The target is a peptide ABC transporter ATP-binding protein from Kitasatospora.

Target sequence: MTFEGRDPARLRARADRAVRGRLQFVPQHPRGSLNPALRAGEAVGFALRAHGVPRRQRAARIGELFRQVGLAPELARRLPRELSGGQLQRVAVARALATGPALVVCDEPTSALDPDTRHRLLDLLTELRERTGTAYLFVSHDLSAVARFASRTLVLRAGRVVEQGLTETLWNAPQHPYTQALLDASGPHVALAGAGLHTEPSEEPS

Starting minibinder: MTAKEKVEQFLKELEEELNNAPIPLSSEDALRKSVSKVTKDFSYRFIKNNLSEDELDEFIKEKREEAGSLHVSYHFAL

Predicted complex (target, then binder):
């Protein structure tokens, strides 16, 4: 069953882990995604271990990741309840970056944050994209919040894609009436300043 | 197939995946979770099924340069 001391099932598990290390996920609610009994640095450390980083290198890597996301390395010793929502989101980003991912899927990464904290997180993600070469895929109900960050946008209405293309083109020349209405309600300057996050797109309940 | 062509295939197939997914309209939270899950599961399957580890770096580099970041914007039904 095994050749050269390797179990075929174990080899498949390694291959799956390598792919999972290259694709990471940032959830909407970091507080719910972090074990409340673990320090923030430990959450990042588990990601490093899962990616095969030797134990002796993890502490230095955690400090490095915290600095990359704009957190003092000392915050690695804090429990989730001792951190603000913005700090927790930065920990979730650090955890996602721990594996050196090629692609990060972000689920509403700013929706639980106040407007100023949201703006700062998007600025951080822009900087990280430029420095690390990591690609991002954002799922968000707020086109205007991520418009400057995202290069391409797919617009869904009622579960169907109604328009897609370069984000700048969608902003300047939206083709679908739904996209036009969404952008008219947001206004170009309001979207960039965070105040364009009127509750309209997020408060259109069925 | 070039890395650029694979990125174009990724975007086309993601659009099809989202259009064909059974996305619930019962609440904004259910819609969000479904769109996010479809997007994440599709991304994993596409990478696993279409790219070797060697090809993955080139695909992501090309996706970064051609698309930068992708935004999937969703809205709860009217």
């Amino acid at each position: 069953m095994t050749f050269e001391g390797r179990d075929p099932a174990r080899l498949r598990a390694r291959a799956d882990r390598a792919v999972r290390g290259r694709l990471q996920f940032v959830p909407q609610h970091p507080r719910g995604s972090l074990n409340p009994a673990l320090r923030a640095g430990e959450a990042v450390g588990f990601a490093l271990r899962a990616h095969g980083v030797p134990r002796r290198q993890r502490a230095a890597r955690i400090g490095e990741l915290f600095r990359q996301v704009g957190l003092a390395p000392e915050l690695a010793r804090r429990l989730p309840r001792e951190l603000s929502g913005g700090q927790l989101q930065r920990v979730a980003v650090a955890r996602a970056l721990a594996t050196g991912p090629a692609l990060v899927v972000c689920d509403e990464p700013t929706s639980a944050l106040d407007p100023d904290t949201r703006h700062r997180l998007l600025d951080l993600l822009t900087e990280l994209r430029e420095r690390t070469g990591t690609a991002y895929l954002f799922v968000s109900h707020d086109l205007s919040a991520v418009a400057r960050f995202a290069s391409r946008t797919l617009v869904l209405r009622a579960g169907r894609v109604v328009e897609q293309g370069l984000t700048e083109t969608l902003w300047n020349a939206p083709q679908h009436p739904y996209t036009q209405a969404l952008l008219d309600a947001s206004g170009p300057h309001v979207a960039l300043a965070g105040a364009g996050l009127h509750t309209e797109p997020s408060e259109e309940p069925s | 197939m070039t890395a650029k062509e694979k990125v174009e295939q990724f975007l086309k197939e993601l659009e099809e995946e989202l259009n064909n997914a059974p996305i619930p309209l019962s609440s904004e939270d259910a819609l969000r979770k479904s769109v996010s899950k479809v997007t994440k599961d599709f991304s994993y399957r596409f990478i696993k099924n279409n790219l070797s580890e060697d090809e993955l770096d080139e695909f992501i580099k090309e996706k970064r340069e051609e698309a930068g970041s992708l935004h999937v914007s969703y809205h709860f039904a009217l």

All structures and binding outcomes here are predictions from modeled interfaces, not measurements.

## E15M/L18F/E53R

In the starting binder, helix 1 residues Glu15 and Leu18 rest on the target's Val161, Leu18 also on Leu156, while Glu53 grazes its Ala18. The mutant comes out level in the prediction, so the start remains the incumbent. Met15 adds packing on the target's Leu154 and Gln164, but Arg53 approaches its like-charged Arg22, perhaps canceling any gain.

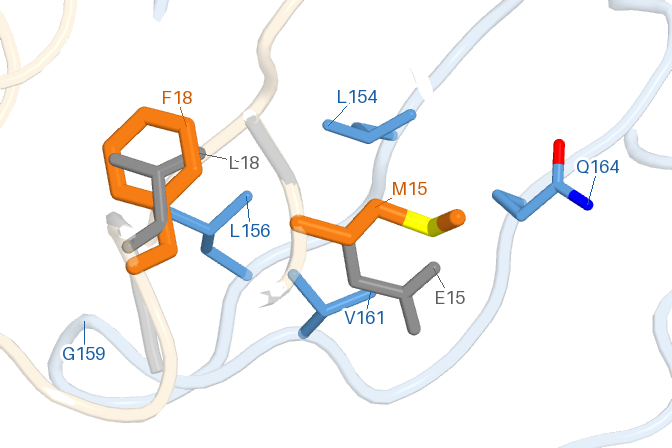
L18F and E15M near the target's Leu154, Leu156 and Val161, with old side chains gray, new ones orange and target residues blue. Only one of the repeated predictions is pictured each time, with dashes for its possible hydrogen bonds; only those that persist from model to model count as bonds in the text.

## A67D

Ala67, in the loop before the binder's strand, hydrogen-bonds through its backbone to the target's Ser151. Aspartate comes out behind in the prediction. That bond disappears, and the binder's Ser69 loses backbone pairing with the target's Ser151 and Arg152, suggesting that the strand's start is disturbed.

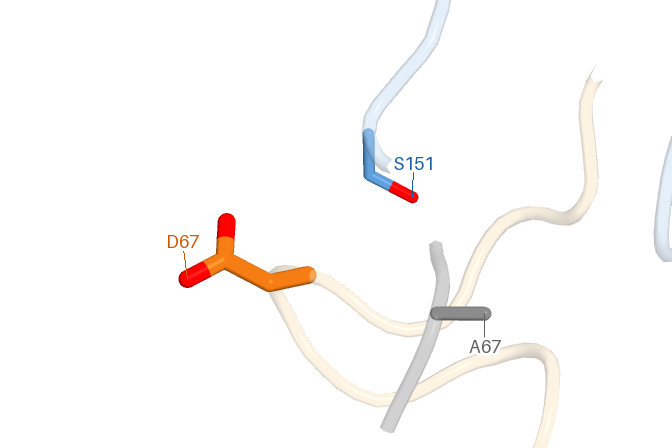
A67D beside the target's Ser151, with the old binder overlaid on the new pose.

## L25D/H71A

Loop residue Leu25 touches the target's Ala158; His71, on the strand, lies among its Phe138, Ser140, Leu143, Val146, Ala150 and Thr153. The prediction puts this mutant ahead, making it the incumbent. Asp25 has no lasting contact, while Ala71 keeps the backbone pairing and touches the target's Val146. Histidine may be too bulky or polar for this largely nonpolar pocket.

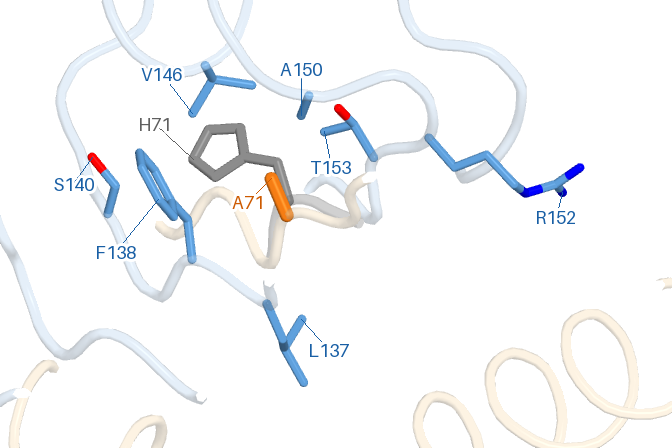
H71A among the target's Phe138, Val146 and Ala150.

## E28D/A71K/A77G

The binder's Glu28 and Ala77 only brush the target's His141 and Tyr178, respectively, and Ala71 sits against its Val146. This mutant comes out far behind in the prediction. Lys71 puts a charge among the target's Phe138, Val146 and Ala150, a plausible penalty. The binder's Leu78 also leaves the target's Ala181 and Leu182, perhaps because glycine loosens the tail.

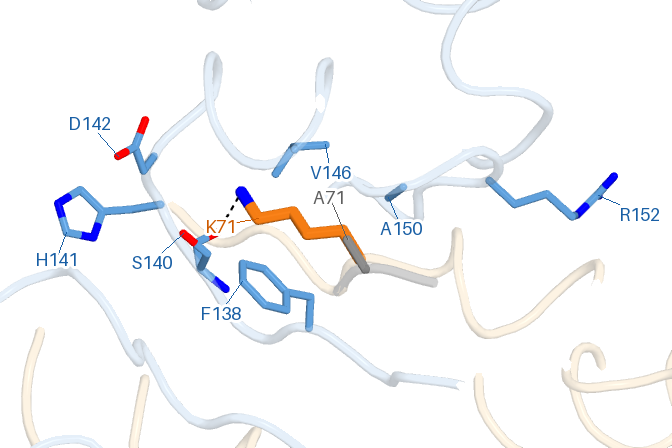
A71K near the target's Phe138, Val146 and Ala150.

## N19D/L31Q/I60V/A77I

Asn19 hydrogen-bonds with the target's Arg160 and Val161; the binder's Leu31, Ile60 and Ala77 meet its Ala158, Ala102 and, faintly, Tyr178. The predicted result falls far behind the incumbent. Asp19 retains only its bond to the target's Val161, and the other sites change little. Weaker anchoring of helix 1 may contribute, but hardly explains so large a drop.

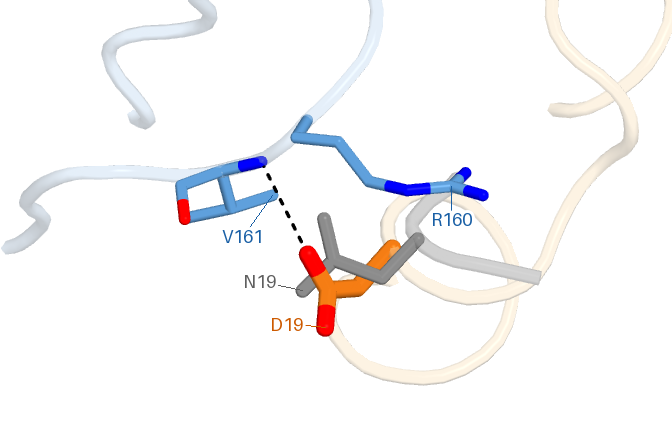
N19D beside the target's Arg160 and Val161.

## T39L

Thr39, on helix 2, lies against the target's Leu137 and Val139. Leucine comes out ahead in the prediction and is carried forward. It now packs on the target's Val105 and Leu137, and a larger, wholly nonpolar side chain probably suits this hydrophobic surface better.

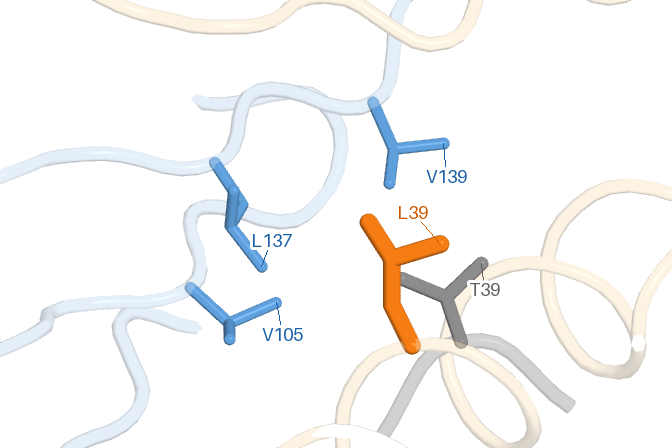
T39L against the target's Val105, Leu137 and Val139.

## L31M/K37E/K63F

Leu31 touches the target's Ala158, Lys37 has no regular partner, and Lys63, on helix 3, skims the target's Leu103 and Ala135 to Leu137. Ahead in the prediction, this mutant becomes the incumbent. Met31 extends to the target's Gly159, Phe63 settles on its Ala135 and Leu137, and Glu37 remains free. Replacing a charge with a ring beside nonpolar residues plausibly helps, though that mutation is not isolated.

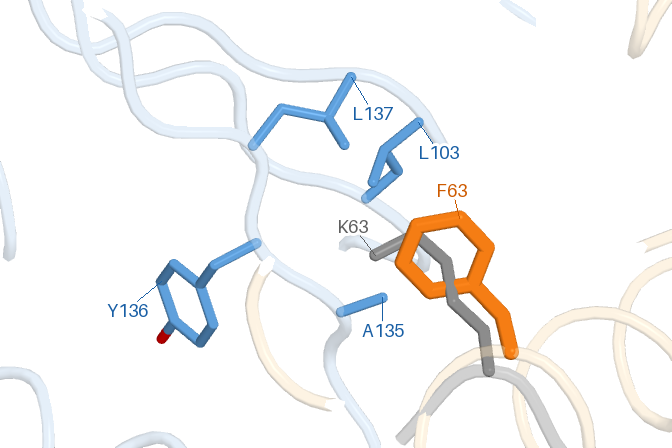
K63F beside the target's Ala135 and Leu137.

## D29E

Asp29, on helix 2, makes only glancing contact with the target's Gln28. The prediction is essentially unchanged, and the incumbent stays. Glutamate is equally peripheral, so its extra length apparently offers nothing.

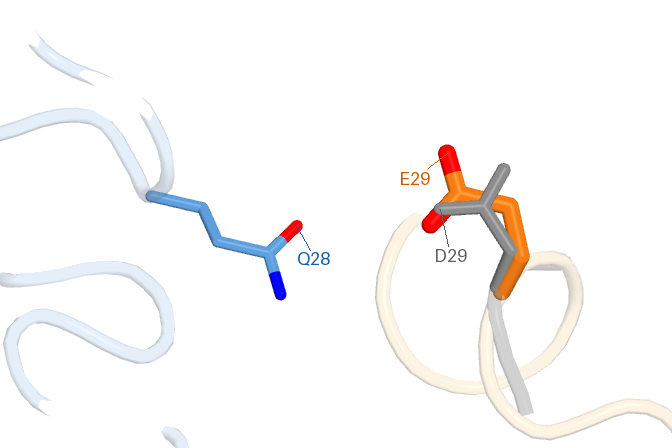
D29E near the target's Gln28.

## M31G/R32K/E66Q/S69F

Met31 covers the target's Ala158 and Gly159, and Arg32 bonds to its Gln28 and Asp107. Glu66 grazes the target's Arg152, while Ser69 hydrogen-bonds with its Arg129, Phe149 and Ser151. Together the mutations come out behind in the prediction. Gly31 and Lys32 disengage, and Phe69 trades side-chain hydrogen bonds for packing around the target's Tyr136 and Phe149. The added packing apparently cannot offset these losses.

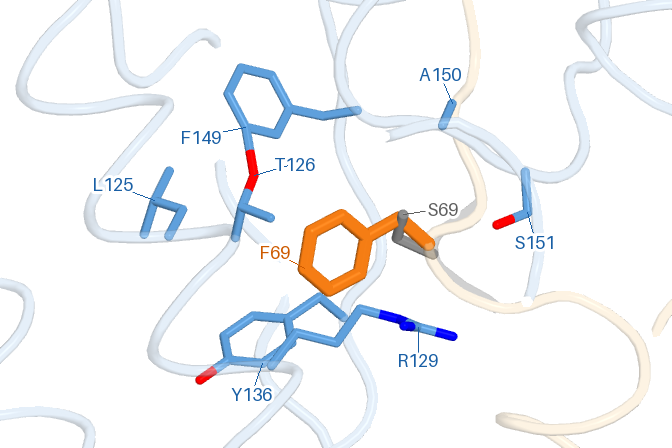
S69F among the target's Arg129, Tyr136 and Phe149.

## D25L

The binder's Asp25 has no persistent target contact. Restoring leucine leaves the prediction level, and aspartate is retained. Leu25 regains the target's Ala158 as the binder's Met31 loses it. This suggests that H71A supplied the earlier gain from L25D/H71A.

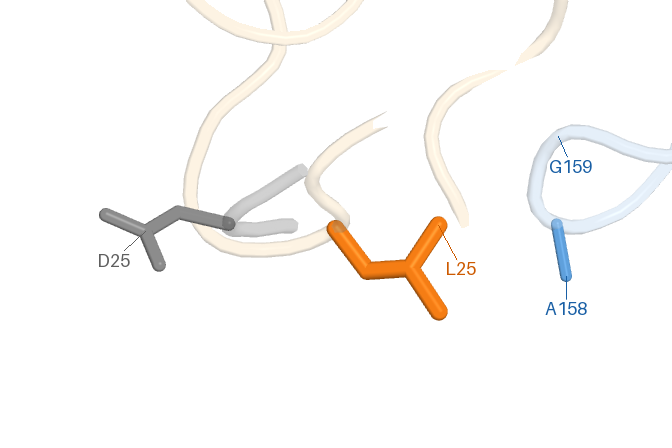
D25L near the target's Ala158 and Gly159.

## A71S/Y74D

On the strand, Ala71 touches the target's Phe138 and Val146, while Tyr74 hydrogen-bonds to its Glu108 and His141 and packs on Val139 and Ser140. The pair comes out behind in the prediction. Ser71 adds a bond to the target's Phe138 backbone, but Asp74 touches only its Leu156. Losing the tyrosine's network is the likelier cost.

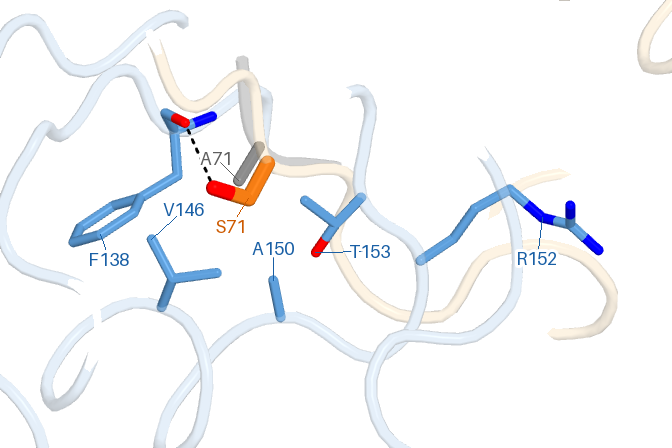
A71S beside the target's Phe138 and Val146.

## I23W/Y44W/A71L/S73M

Ile23 contacts the target's Gly159 and Arg160, and Tyr44 bonds to its Asp16. Ala71 and Ser73 pair with the target's strand running from Arg152 to Leu156. In the prediction, the mutant trails the incumbent. Leu71 and Met73 broaden their packing, but Trp44 lacks the hydrogen bond, and the binder's Asn19 and Ala21 lose backbone bonds to the target's Arg160. The added bulk, including Trp23, may disturb the fit.

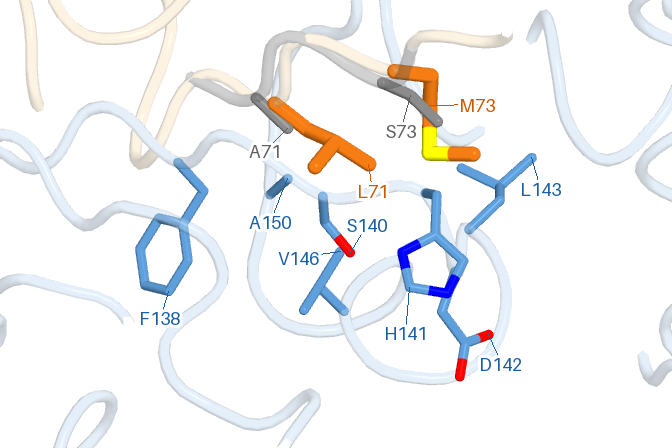
A71L and S73M near the target's Phe138, Leu143 and Val146.

## A21G/L39A/Y44F/R64D

Ala21 bonds to the target's Arg160, Leu39 packs on its Val105 and Leu137, and Tyr44 bonds to its Asp16. Arg64 hydrogen-bonds to the target's backbone at Arg129, Thr132 and Thr134. The prediction places this mutant behind. Those hydrogen bonds vanish and Ala39 no longer reaches the target's Val105, probably outweighing a new salt bridge from Asp64 to its Arg129.

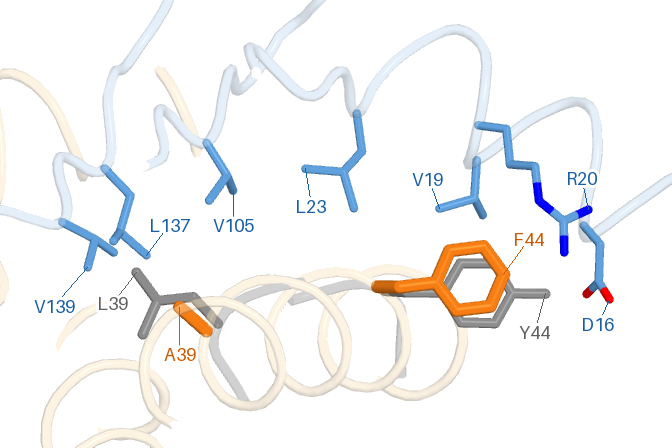
Y44F and L39A with the target's Asp16, Val19, Val105 and Leu137.

## S43A

Ser43, on helix 2, rests on the target's Leu23. Alanine comes out even in the prediction and is not adopted. It keeps the same contact, so the hydroxyl seems dispensable.

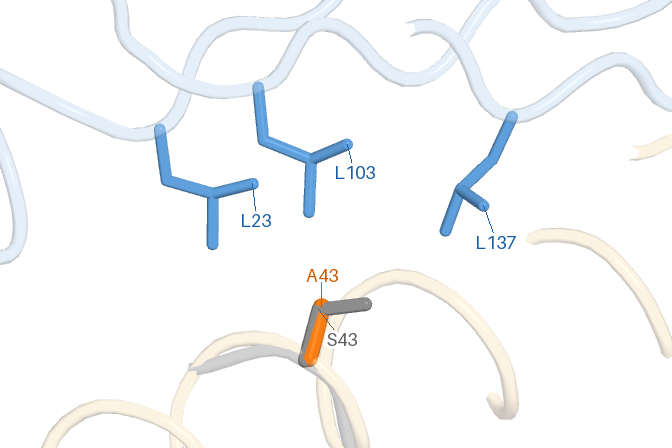
S43A beside the target's Leu23.

## S36T/K40F/G68D/L70Y

Ser36 bonds to the target's Asp107, and Lys40 lies on its Phe25 and Val105. Gly68 skims the target's Tyr136 and Ser151, while Leu70 packs on its Leu137, Arg152 and Leu154. This combination comes out ahead in the prediction and becomes the incumbent. Thr36 adds the target's Phe25, Phe40 adds its Leu23, and Tyr70 preserves leucine's contacts. Asp68 forms a salt bridge with the target's Arg129 and hydrogen bonds with its Tyr136 and Ser151. Better hydrophobic cover and charge pairing may both contribute.

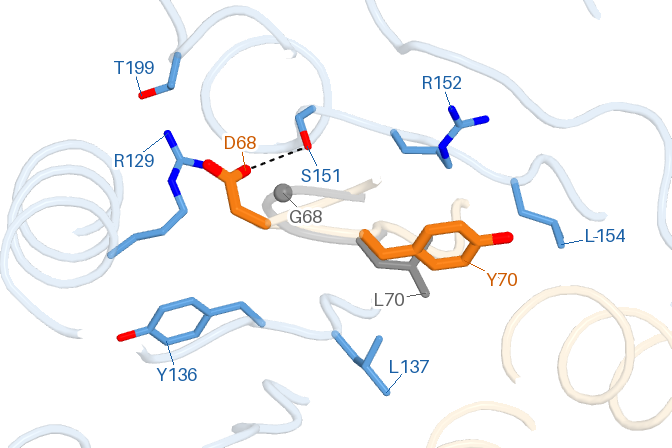
L70Y and G68D near the target's Arg129, Leu137, Ser151 and Leu154.

## A71G/F76P

Ala71 packs on the target's Phe138 and Val146, and Phe76, just past the strand, on its Ala158. The mutant lands behind in the prediction. Both positions keep their backbone bonds but lose their packing; glycine may also leave the pocket empty and weaken the strand.

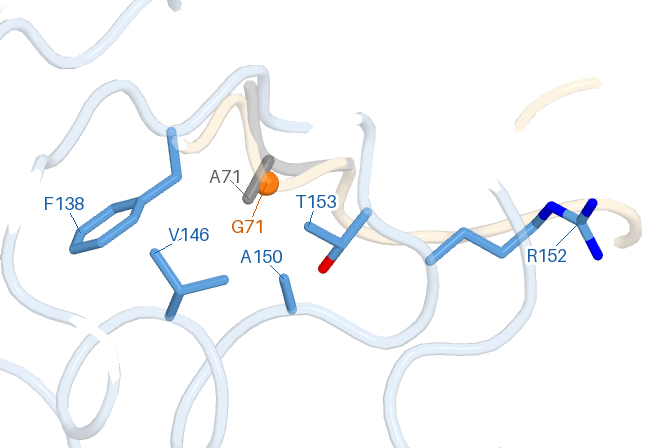
A71G beside the target's Phe138 and Val146.

## E8P/L18Y/Y44H/E65P

Glu8 and Glu65 hold no stable target contacts, Leu18 touches the target's Leu154, and Tyr44 engages its Asp16 and Val19. The prediction is about level, leaving the incumbent in place. Tyr18 gains the target's Leu156 and Arg160 while His44 largely withdraws, possibly an even trade. Neither proline engages the target, though proline generally strains helices.

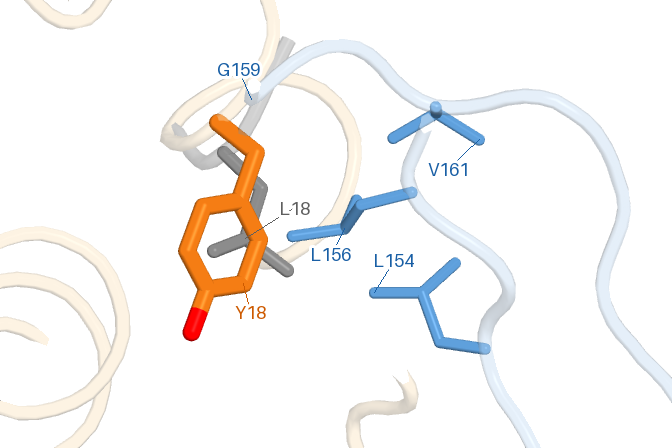
L18Y near the target's Leu154 and Leu156.

## S69E/A71L

Ser69 hydrogen-bonds with the target's Arg129, Phe149, Ser151 and Arg152, and Ala71 touches its Phe138 and Val146. These mutations come out behind in the prediction. Glu69 gains a salt bridge to the target's Arg129 but forfeits the backbone pairing, and Leu71 extends to its Thr153. Poorer seating of the strand probably outweighs both additions.

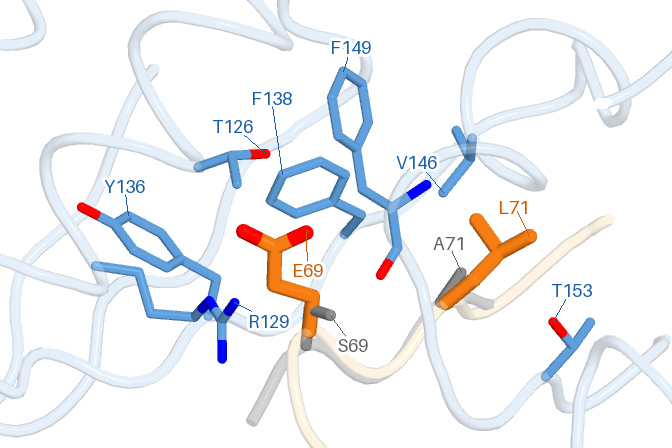
S69E and A71L near the target's Arg129, Phe138 and Val146.

## The resulting design

The best design carries L25D/L31M/S36T/K37E/T39L/K40F/K63F/G68D/L70Y/H71A. It comes out far ahead of the start in the prediction, with a confidently modeled interface.

Final sequence: MTAKEKVEQFLKELEEELNNAPIPDSSEDAMRKSVTEVLFDFSYRFIKNNLSEDELDEFIKEFREEADSYAVSYHFAL

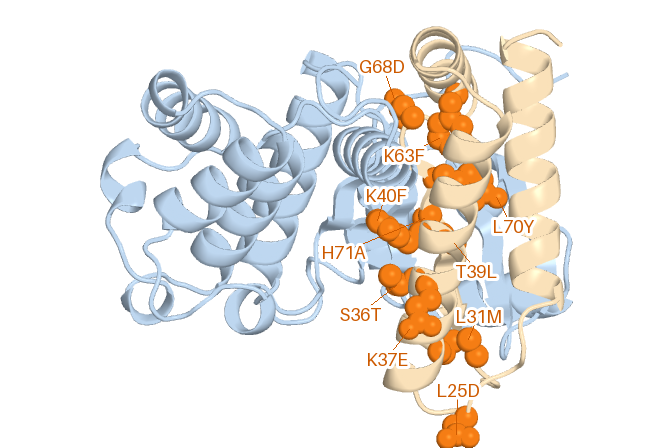
The final complex, with the target pale blue, the binder pale orange and side chains differing from the start as orange spheres.

The predictions favor a binder strand, from Ser69 to His75, paired on one side with the target's Tyr136 to Ser140 and on the other with its Ser151 to Ala158. Alanine appears best suited to binder position 71: mutants with glycine, serine, leucine or lysine there all fall behind, although each carries other mutations. Ser69 and Tyr74 are favored for their hydrogen bonds, and aspartate is accommodated at 68, facing the target's Arg129, but disfavored at 67.

On the helices, the predictions favor nonpolar cover of the target's Leu23, Phe25, Val105, Ala135 and Leu137. Leu39 has the most direct support, with Phe40 and Phe63 supported only in combination. The binder's Asn19, Arg32 and Arg64 appear worth keeping as polar anchors, while positions 25, 29 and 43 tolerate the substitutions tried. The changes to avoid are charge or bulk at 71, loss of these anchors, and extra contacts gained at the expense of backbone pairing.